Antibody Fv designs against a phage DUF7417 domain protein

The target was a small DUF7417 domain-containing protein from an unclassified Caudoviricetes virus, possibly one domain of a longer chain. Its site was mostly helical, combining a hydrophobic patch near the N-terminus with a glycine-rich central stretch.

Target sequence: MSDVVDKIIAFENDELGDDETIALFQELIDSGQVWHMQGAYGRSAVRLANAGLCTLPEPYRAVSVAARG

Starting Fv: VH: QVQLKQSDAELVKPGASVKISCKASGYTDTFNYVHWVKQKPEQGLDWIGYIFSDASLTKYNEKFKDKVTLTADKSSSTASMHLNSLTSEDSAVYFCKRFDGGQLYWGQGTTLTVSS VL: DILMTQSHKFMSTSVGDRVSITCKASQDVDFFLAWYQQKPGRSPKVLIYSANIRQTGVPDRFTGSGSGTDFTLTISNVQSEDLTDYFCQQHDEEPLTFGVGTKLELK

Structure prediction before any mutation:
């Protein structure tokens, strides 16, 4: 059973704490998967990166500039 | 490099069932969605659904939920699509699609022909 | 369901030209839009994802632009191998949906 899947389910049920949410999104960003999931995930990743809570690797920084806040 | 190898073309009779498989090799991610897509001649693509590569989560396009069952076996790196109660409307090319290492990969497609 | 409309089913061009293929979504899909190329008898090949990010290995003559509802794939310096089919696809909301395609033909 994937720990990431459990976190995704908890996130969608509003059951994930702030630190765990940041960790989930950093993991999805690091794999690049976040940009190929439902759009809400990509938007959240950009918001967290703009807030300084997550880090986008190159070359994905251009996506954060284009996103709507 | 990731490669997705799908099972061979199938010619089947109406009312039968079929399994189409998609075997991944060379992948580097431990977590992934395997998507399935249907393409009929001269038409666009229809998204069927996805399954996590470890089979922990499955989601279906509502229009296919009674036709299709998705399975996955992590130990063999194989995702499979089972189609039941076949009719001529199921004749199509079926593709698997997977993300890995920042790239999107498609299988070669499996042609299903349902003919009496 | 989000309808993806490619207004031209066929477009004529010449080798060396610049051509733009358009795609319109029935609702705002942000930047969650991909472009695919498909040759007859072959699987789709992703060219562009996230509206404007080129897939690794795709020539830089392919450029994606747009956001929201209006998207464009531009092919500069068209080559003979580019004379094939192109689809857009949104993944903002499920079910994922595709345009019916635009076939690029020799003028």
């Amino acid at each position: 059973m994937s720990d990431v899947v459990d976190k995704i389910i908890a996130f969608e049920n509003d059951e994930l704490g702030d630190d765990e949410t940041i960790a989930l999104f950093q993991e999805l960003i690091d794999s690049g998967q976040v940009w190929h999931m439902q759009g809400a995930y990509g938007r959240s990743a950009v918001r967290l990166a703009n807030a300084g809570l997550c880090t986008l690797p190159e070359p994905y920084r251009a996506v954060s500039v284009a996103a709507r806040g | 490099q990731v490669q997705l190898k799908q099972s061979d073309a199938e010619l089947v009779k109406p009312g039968a069932s079929v399994k189409i498989s998609c075997k991944a090799s060379g992948y580097t991610d431990t977590f992934n969605y395997v998507h399935w897509v249907k393409q009929k001649p001269e038409q666009g693509l229809d998204w069927i659904g996805y399954i996590f590569s470890d089979a922990s989560l499955t989601k279906y396009n509502e229009k296919f939920k009674d036709k299709v069952t998705l399975t996955a076996d992590k130990s063999s790196s194989t995702a499979s699509m089972h189609l039941n109660s076949l009719t001529s409307e199921d004749s199509a090319v079926y593709f698997c699609k997977r993300f890995d290492g920042g790239q999107l990969y498609w299988g070669q497609g499996t042609t299903l022909t349902v003919s009496s | 369901d989000i309808l993806m409309t490619q207004s031209h089913k066929f477009m004529s061009t010449s080798v060396g030209d610049r051509v733009s293929i358009t795609c319109k979504a029935s609702q705002d899909v942000d930047f969650f839009l991909a472009w695919y190329q498909q040759k007859p008898g072959r699987s789709p090949k992703v060219l562009i994802y996230s509206a404007n990010i080129r897939q690794t290995g795709v020539p830089d003559r392919f450029t994606g632009s747009g956001s929201g509802t209006d998207f464009t794939l531009t092919i500069s310096n068209v080559q003979s191998e580019d004379l094939t089919d192109y689809f857009c696809q949104q993944h903002d909301e499920e079910p994922l949906t595709f345009g019916v395609g635009t076939k690029l033909e020799l003028k």

All structures and binding outcomes here were predicted by computer, and none was measured. H: and L: mark the antibody's heavy and light chains, each numbered sequentially, and unprefixed residues belong to the target. The parent sequence means the best design up to that point.

The first design was L:F31L/L:F32L/L:S50H. L:F31 had packed on W35, V63 and A67, and L:F32 on G39, G42 and R43, while L:S50 grazed W35. The modelled interface deteriorated sharply, leaving no reliable pose. Losing the aromatic rings may have mattered, but the mutations were not separated.

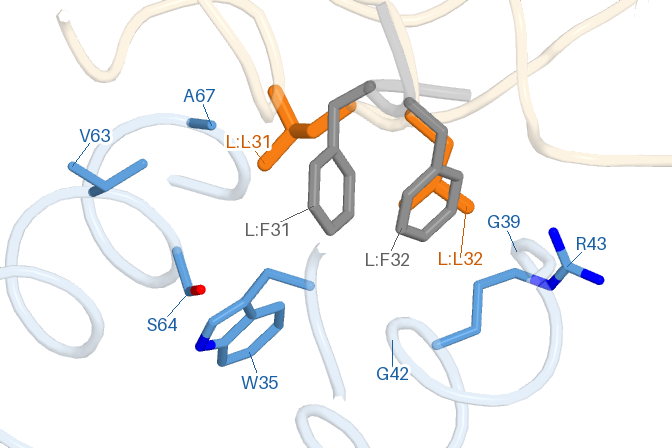
L:F31L and L:F32L near W35, G39, R43 and V63, with old side chains gray, new ones orange and target residues blue. Dashes in these pictures mark polar contacts in a single prediction; the description keeps to bonds found in a majority of the models.

L:D92N neutralized an aspartate that formed a salt bridge with R43 and a backbone hydrogen bond with G39. The modelled interface held level. Asparagine kept the backbone bond and hydrogen-bonded to R43, while L:D30 lost its own salt bridge there, suggesting that ion pairing with R43 was dispensable.

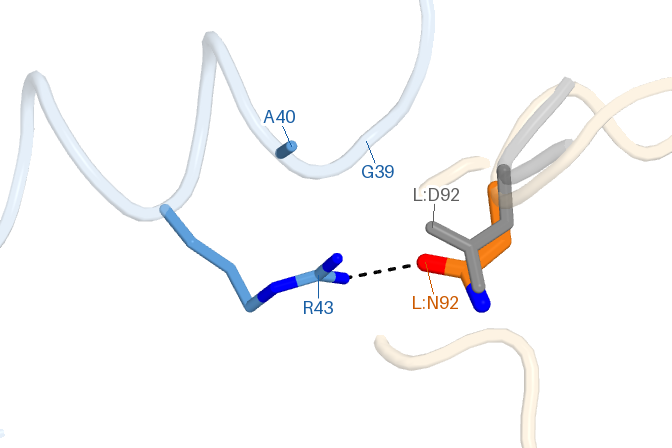
L:D92N beside G39, A40 and R43.

H:F52Q/L:F32K/L:H91G replaced the rings on V5 and G39/G42/R43, plus a histidine that packed on H36 and bonded to the M37 and G39 backbone. A large deterioration followed, and the modelled interface had no dependable pose. Lost packing and a lysine near R43 were both plausible causes.

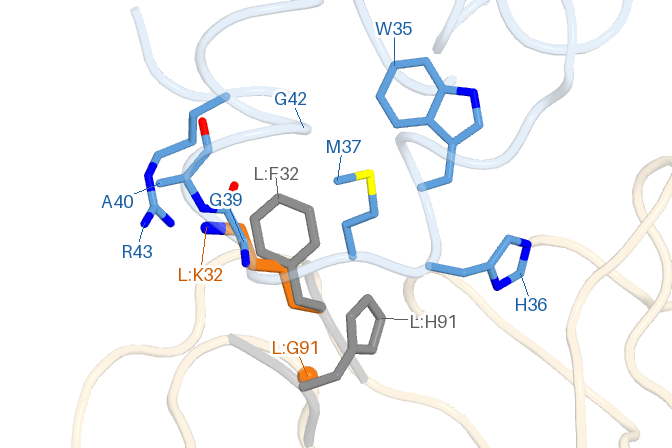
L:H91G and L:F32K laid onto the parent's pose, near H36, M37, G39 and R43.

L:S50Q lengthened the serine at the edge of W35. The modelled interface deteriorated. Glutamine packed on W35 and L:Y49 gained a hydrogen bond to Y60, but L:F31 lost W35, so the longer side chain probably displaced a better partner.

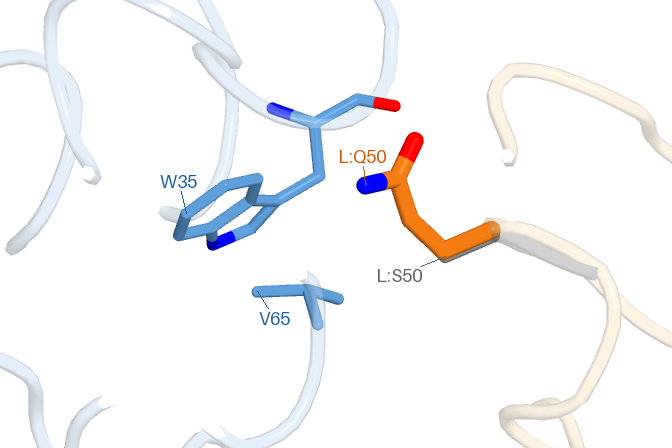
L:S50Q with W35 and V65.

H:Y33F/L:N52S/L:H91S changed a tyrosine on M37, an asparagine without steady contact and the histidine on H36. Here the modelled interface deteriorated. H:F33 still covered M37, but L:S91 kept only the G39 backbone bond. Losing the M37 bond may have contributed, although heavy-chain contacts also shifted.

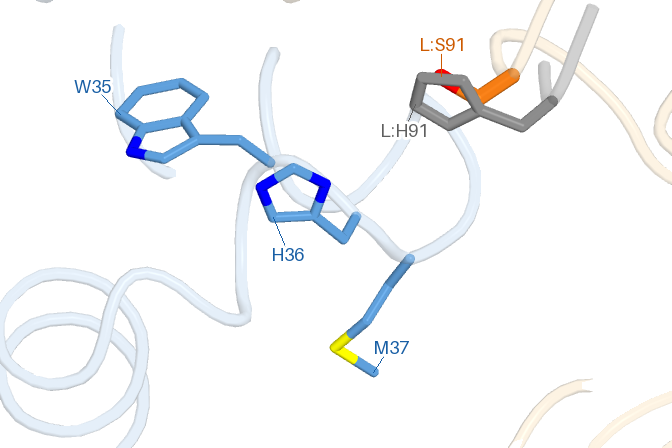
L:H91S beside W35, H36 and M37.

H:L57I/H:F99H altered a leucine with no stable contact and a phenylalanine spanning S31, G32, Q33 and H36. The modelled interface was essentially unchanged. H:I57 reached I9 while H:H99 retained Q33 and H36, so small gains and losses may have cancelled.

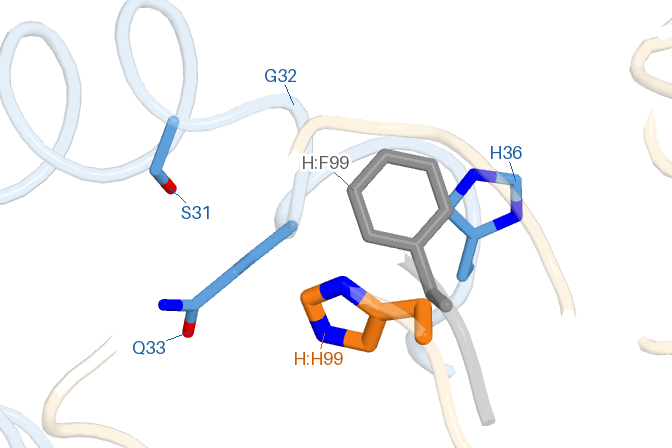
H:F99H against S31, G32, Q33 and H36.

L:F31M exchanged the ring on W35, V63 and A67 for a flexible chain, and the modelled interface deteriorated. Methionine touched only A67, suggesting that a broad aromatic face was needed to span W35 and V63.

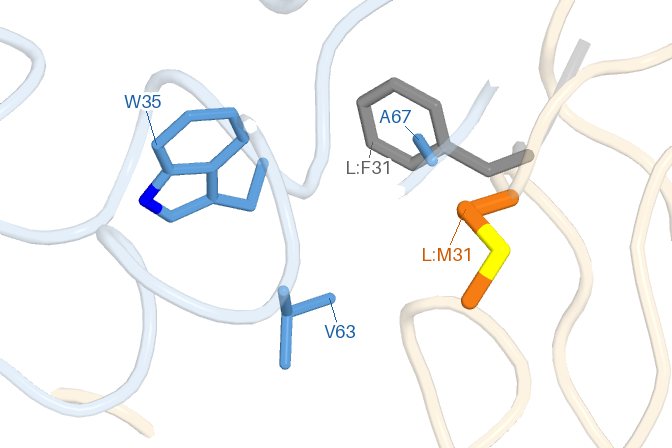
L:F31M with W35, V63 and A67.

L:Y49E/L:H91N changed a framework tyrosine and the CDR-L3 histidine, both packed on H36. The modelled interface improved, and this became the parent sequence. L:E49 stayed on H36 and hydrogen-bonded to Y60. L:N91 kept the M37 and G39 backbone bonds and added one to W35. A short amide suits exposed backbone, though either mutation could have supplied the gain.

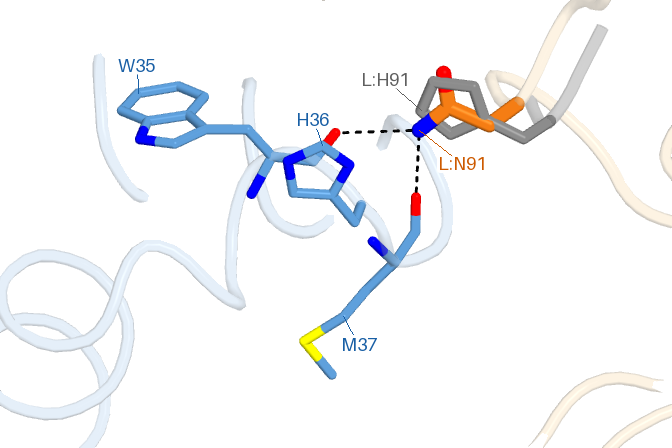
L:H91N beside W35, H36 and M37.

H:F52L/H:F99T removed the rings on V5/I8 and G32/Q33/H36. This made little difference to the modelled interface. Leucine kept V5, and threonine touched H36 and hydrogen-bonded to Q33, so neither position seemed to require an aromatic.

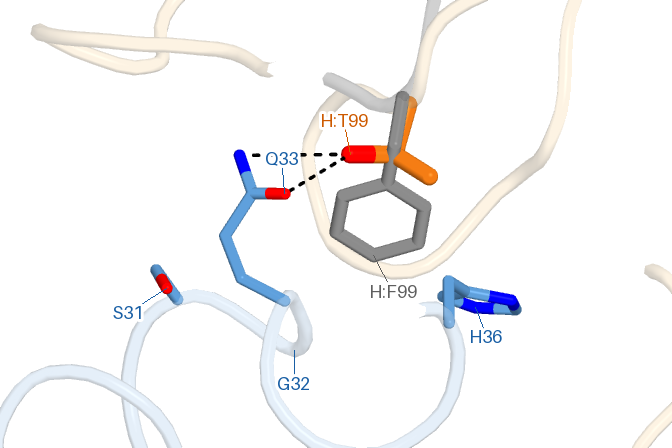
H:F99T near G32, Q33 and H36.

H:D54S/L:D30E changed an aspartate brushing M1, S2 and V5 and another paired with R43. The modelled interface deteriorated. H:S54 grazed V5, and L:E30 lay against R43 without a salt bridge. That bridge had also vanished with L:D92N at no cost, so the contacts left this result unexplained.

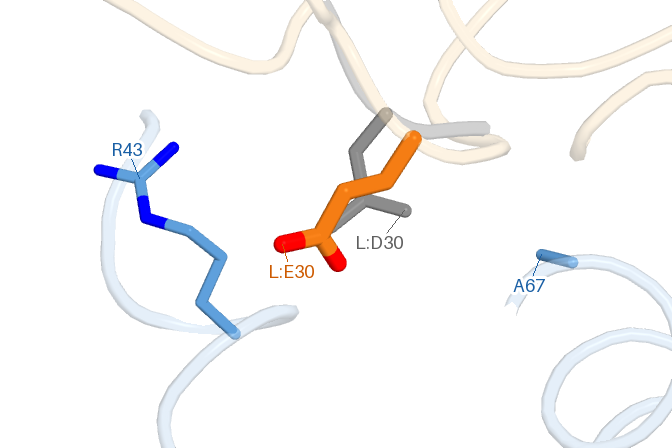
L:D30E with R43 and A67.

H:F52L/H:T58I/H:Q103R combined the leucine at the V5/I8 contact with mutations at two positions off the interface. The modelled interface stayed about the same. H:L52 again kept V5, and the other new residues found no lasting partner, probably explaining the small effect.

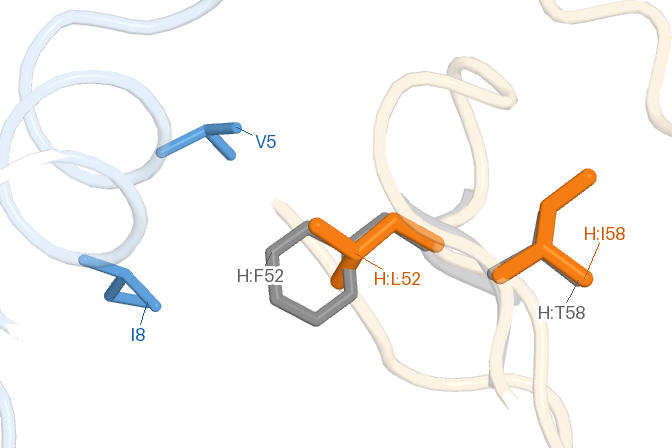
H:F52L and H:T58I, shown with V5 and I8.

L:E94Y replaced a glutamate that only skimmed Q38. The modelled interface improved, giving a new parent sequence. Tyrosine packed on Q38, and hydrogen bonds appeared from L:E49 to H36, L:S50 to Y60 and the H:F99 backbone to Q33. The ring probably helped seat the wider interface.

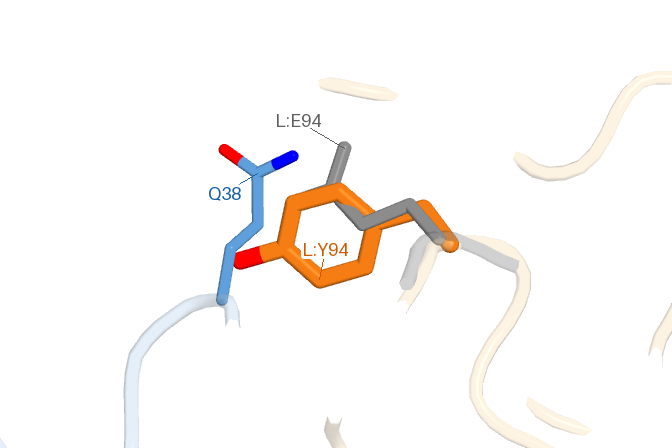
L:E94Y beside Q38.

H:F31V shrank a residue lying on V4 and Q33. No clear change appeared in the modelled interface. Valine packed on D3 and V5 instead, apparently an even trade.

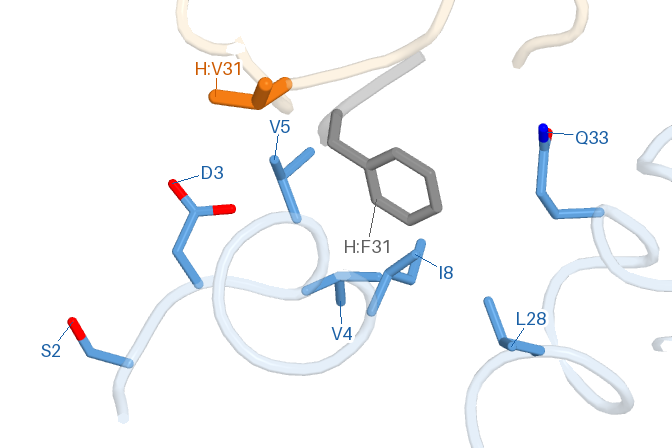
H:F31V among D3, V4, V5 and Q33.

L:S50V/L:N91A removed the hydroxyl bonded to Y60 and the amide bonded to the W35 and M37 backbone. The modelled interface deteriorated greatly. Valine packed on W35, Y60 and V63, but those hydrogen bonds disappeared and L:F31 again lost W35. Added hydrophobic contact apparently could not replace the polar network.

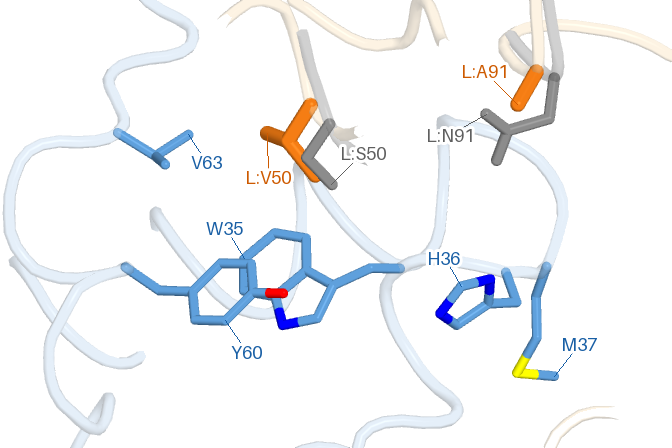
L:N91A and L:S50V near W35, M37, Y60 and V63.

L:Y94R swapped the ring on Q38 for a long cation. The modelled interface deteriorated. Arginine packed on Q38 and hydrogen-bonded to it, yet the bonds that had arrived with tyrosine were lost, suggesting that the ring's shape mattered more than a direct bond.

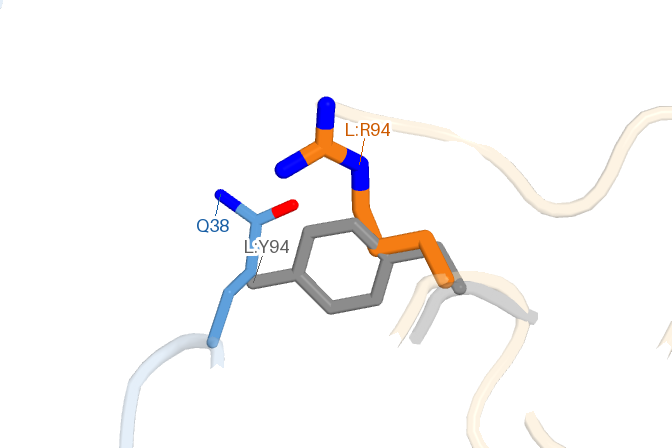
L:Y94R beside Q38.

L:D30R/L:N91I/L:D92Q replaced the aspartates facing R43 and the backbone-binding asparagine. The modelled interface deteriorated so far that no credible pose remained. Repulsion from R43 and loss of the amide were likely contributors.

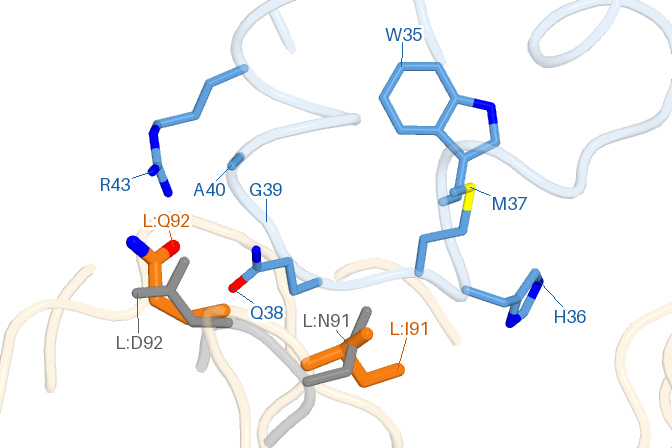
L:N91I and L:D92Q near W35, M37, G39 and R43.

H:F31V/H:L57K/L:L96W changed the ring on V4 and Q33 and two leucines without steady contacts. The modelled interface improved, and the mutations were carried forward. H:K57 packed on I9 and formed a salt bridge with E12, while L:W96 packed on H36 and M37. H:V31 moved onto D3 and V5, but it had been neutral alone, so the gain probably came from lysine, tryptophan or both.

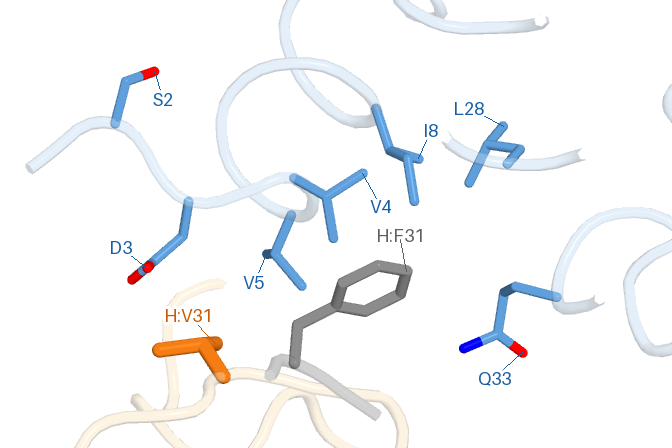
H:F31V among D3, V4, V5 and Q33.

H:N32V/H:G102H replaced an asparagine hydrogen-bonded to Q33 and a glycine grazing S31. The modelled interface hardly moved. H:V32 packed on V5, I8 and Q33 while H:V31 lost its contacts, probably just redistributing the packing, and H:H102 found no partner.

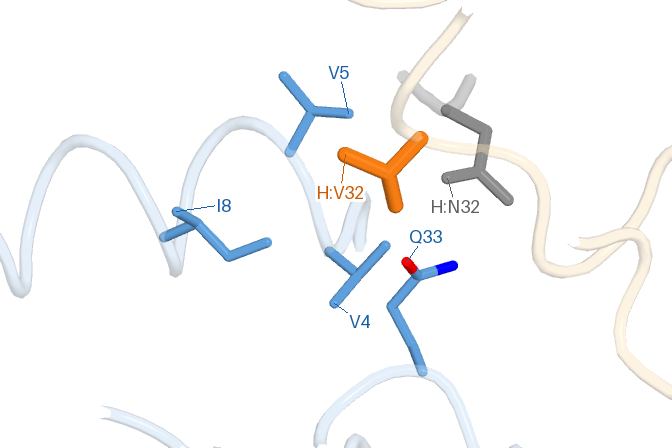
H:N32V with V4, V5, I8 and Q33.

The best design carried H:F31V/H:L57K/L:Y49E/L:H91N/L:E94Y/L:L96W. Its modelled interface was confidently predicted and greatly improved over the start.

Final Fv: VH: QVQLKQSDAELVKPGASVKISCKASGYTDTVNYVHWVKQKPEQGLDWIGYIFSDASKTKYNEKFKDKVTLTADKSSSTASMHLNSLTSEDSAVYFCKRFDGGQLYWGQGTTLTVSS VL: DILMTQSHKFMSTSVGDRVSITCKASQDVDFFLAWYQQKPGRSPKVLIESANIRQTGVPDRFTGSGSGTDFTLTISNVQSEDLTDYFCQQNDEYPWTFGVGTKLELK

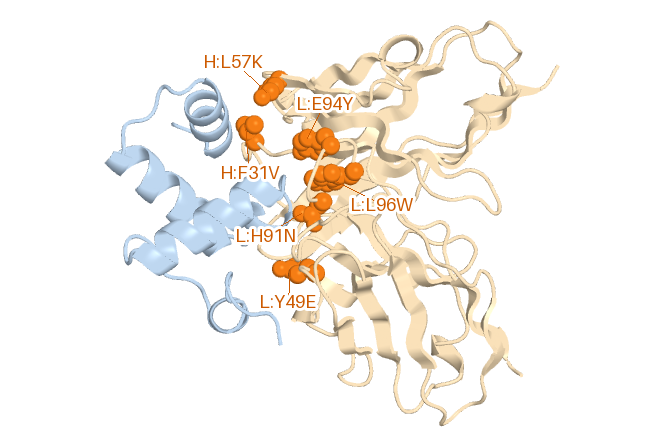
The final complex, with the target pale blue, the binder pale orange and side chains that differ from the start as orange spheres.

The predictions favored a binder whose light chain held the stretch from W35 to R43. They favored aromatics at L:31 over W35 and V63 and at L:94 on Q38, each supported by single mutations. Evidence from combined mutations supported phenylalanine at L:32 over G39 and G42, asparagine at L:91 for the target backbone, glutamate at L:49 and serine at L:50 toward Y60, tryptophan at L:96 on H36 and M37, and lysine at H:57 toward E12. Near R43, aspartate at L:30 was the safest choice, and L:92 accepted aspartate or asparagine. H:31, H:32, H:52 and H:99 tolerated other side chains. Designs scored worse when they enlarged L:50, removed the light-chain rings, put glycine, serine or an aliphatic residue at L:91, or brought positive charge near R43.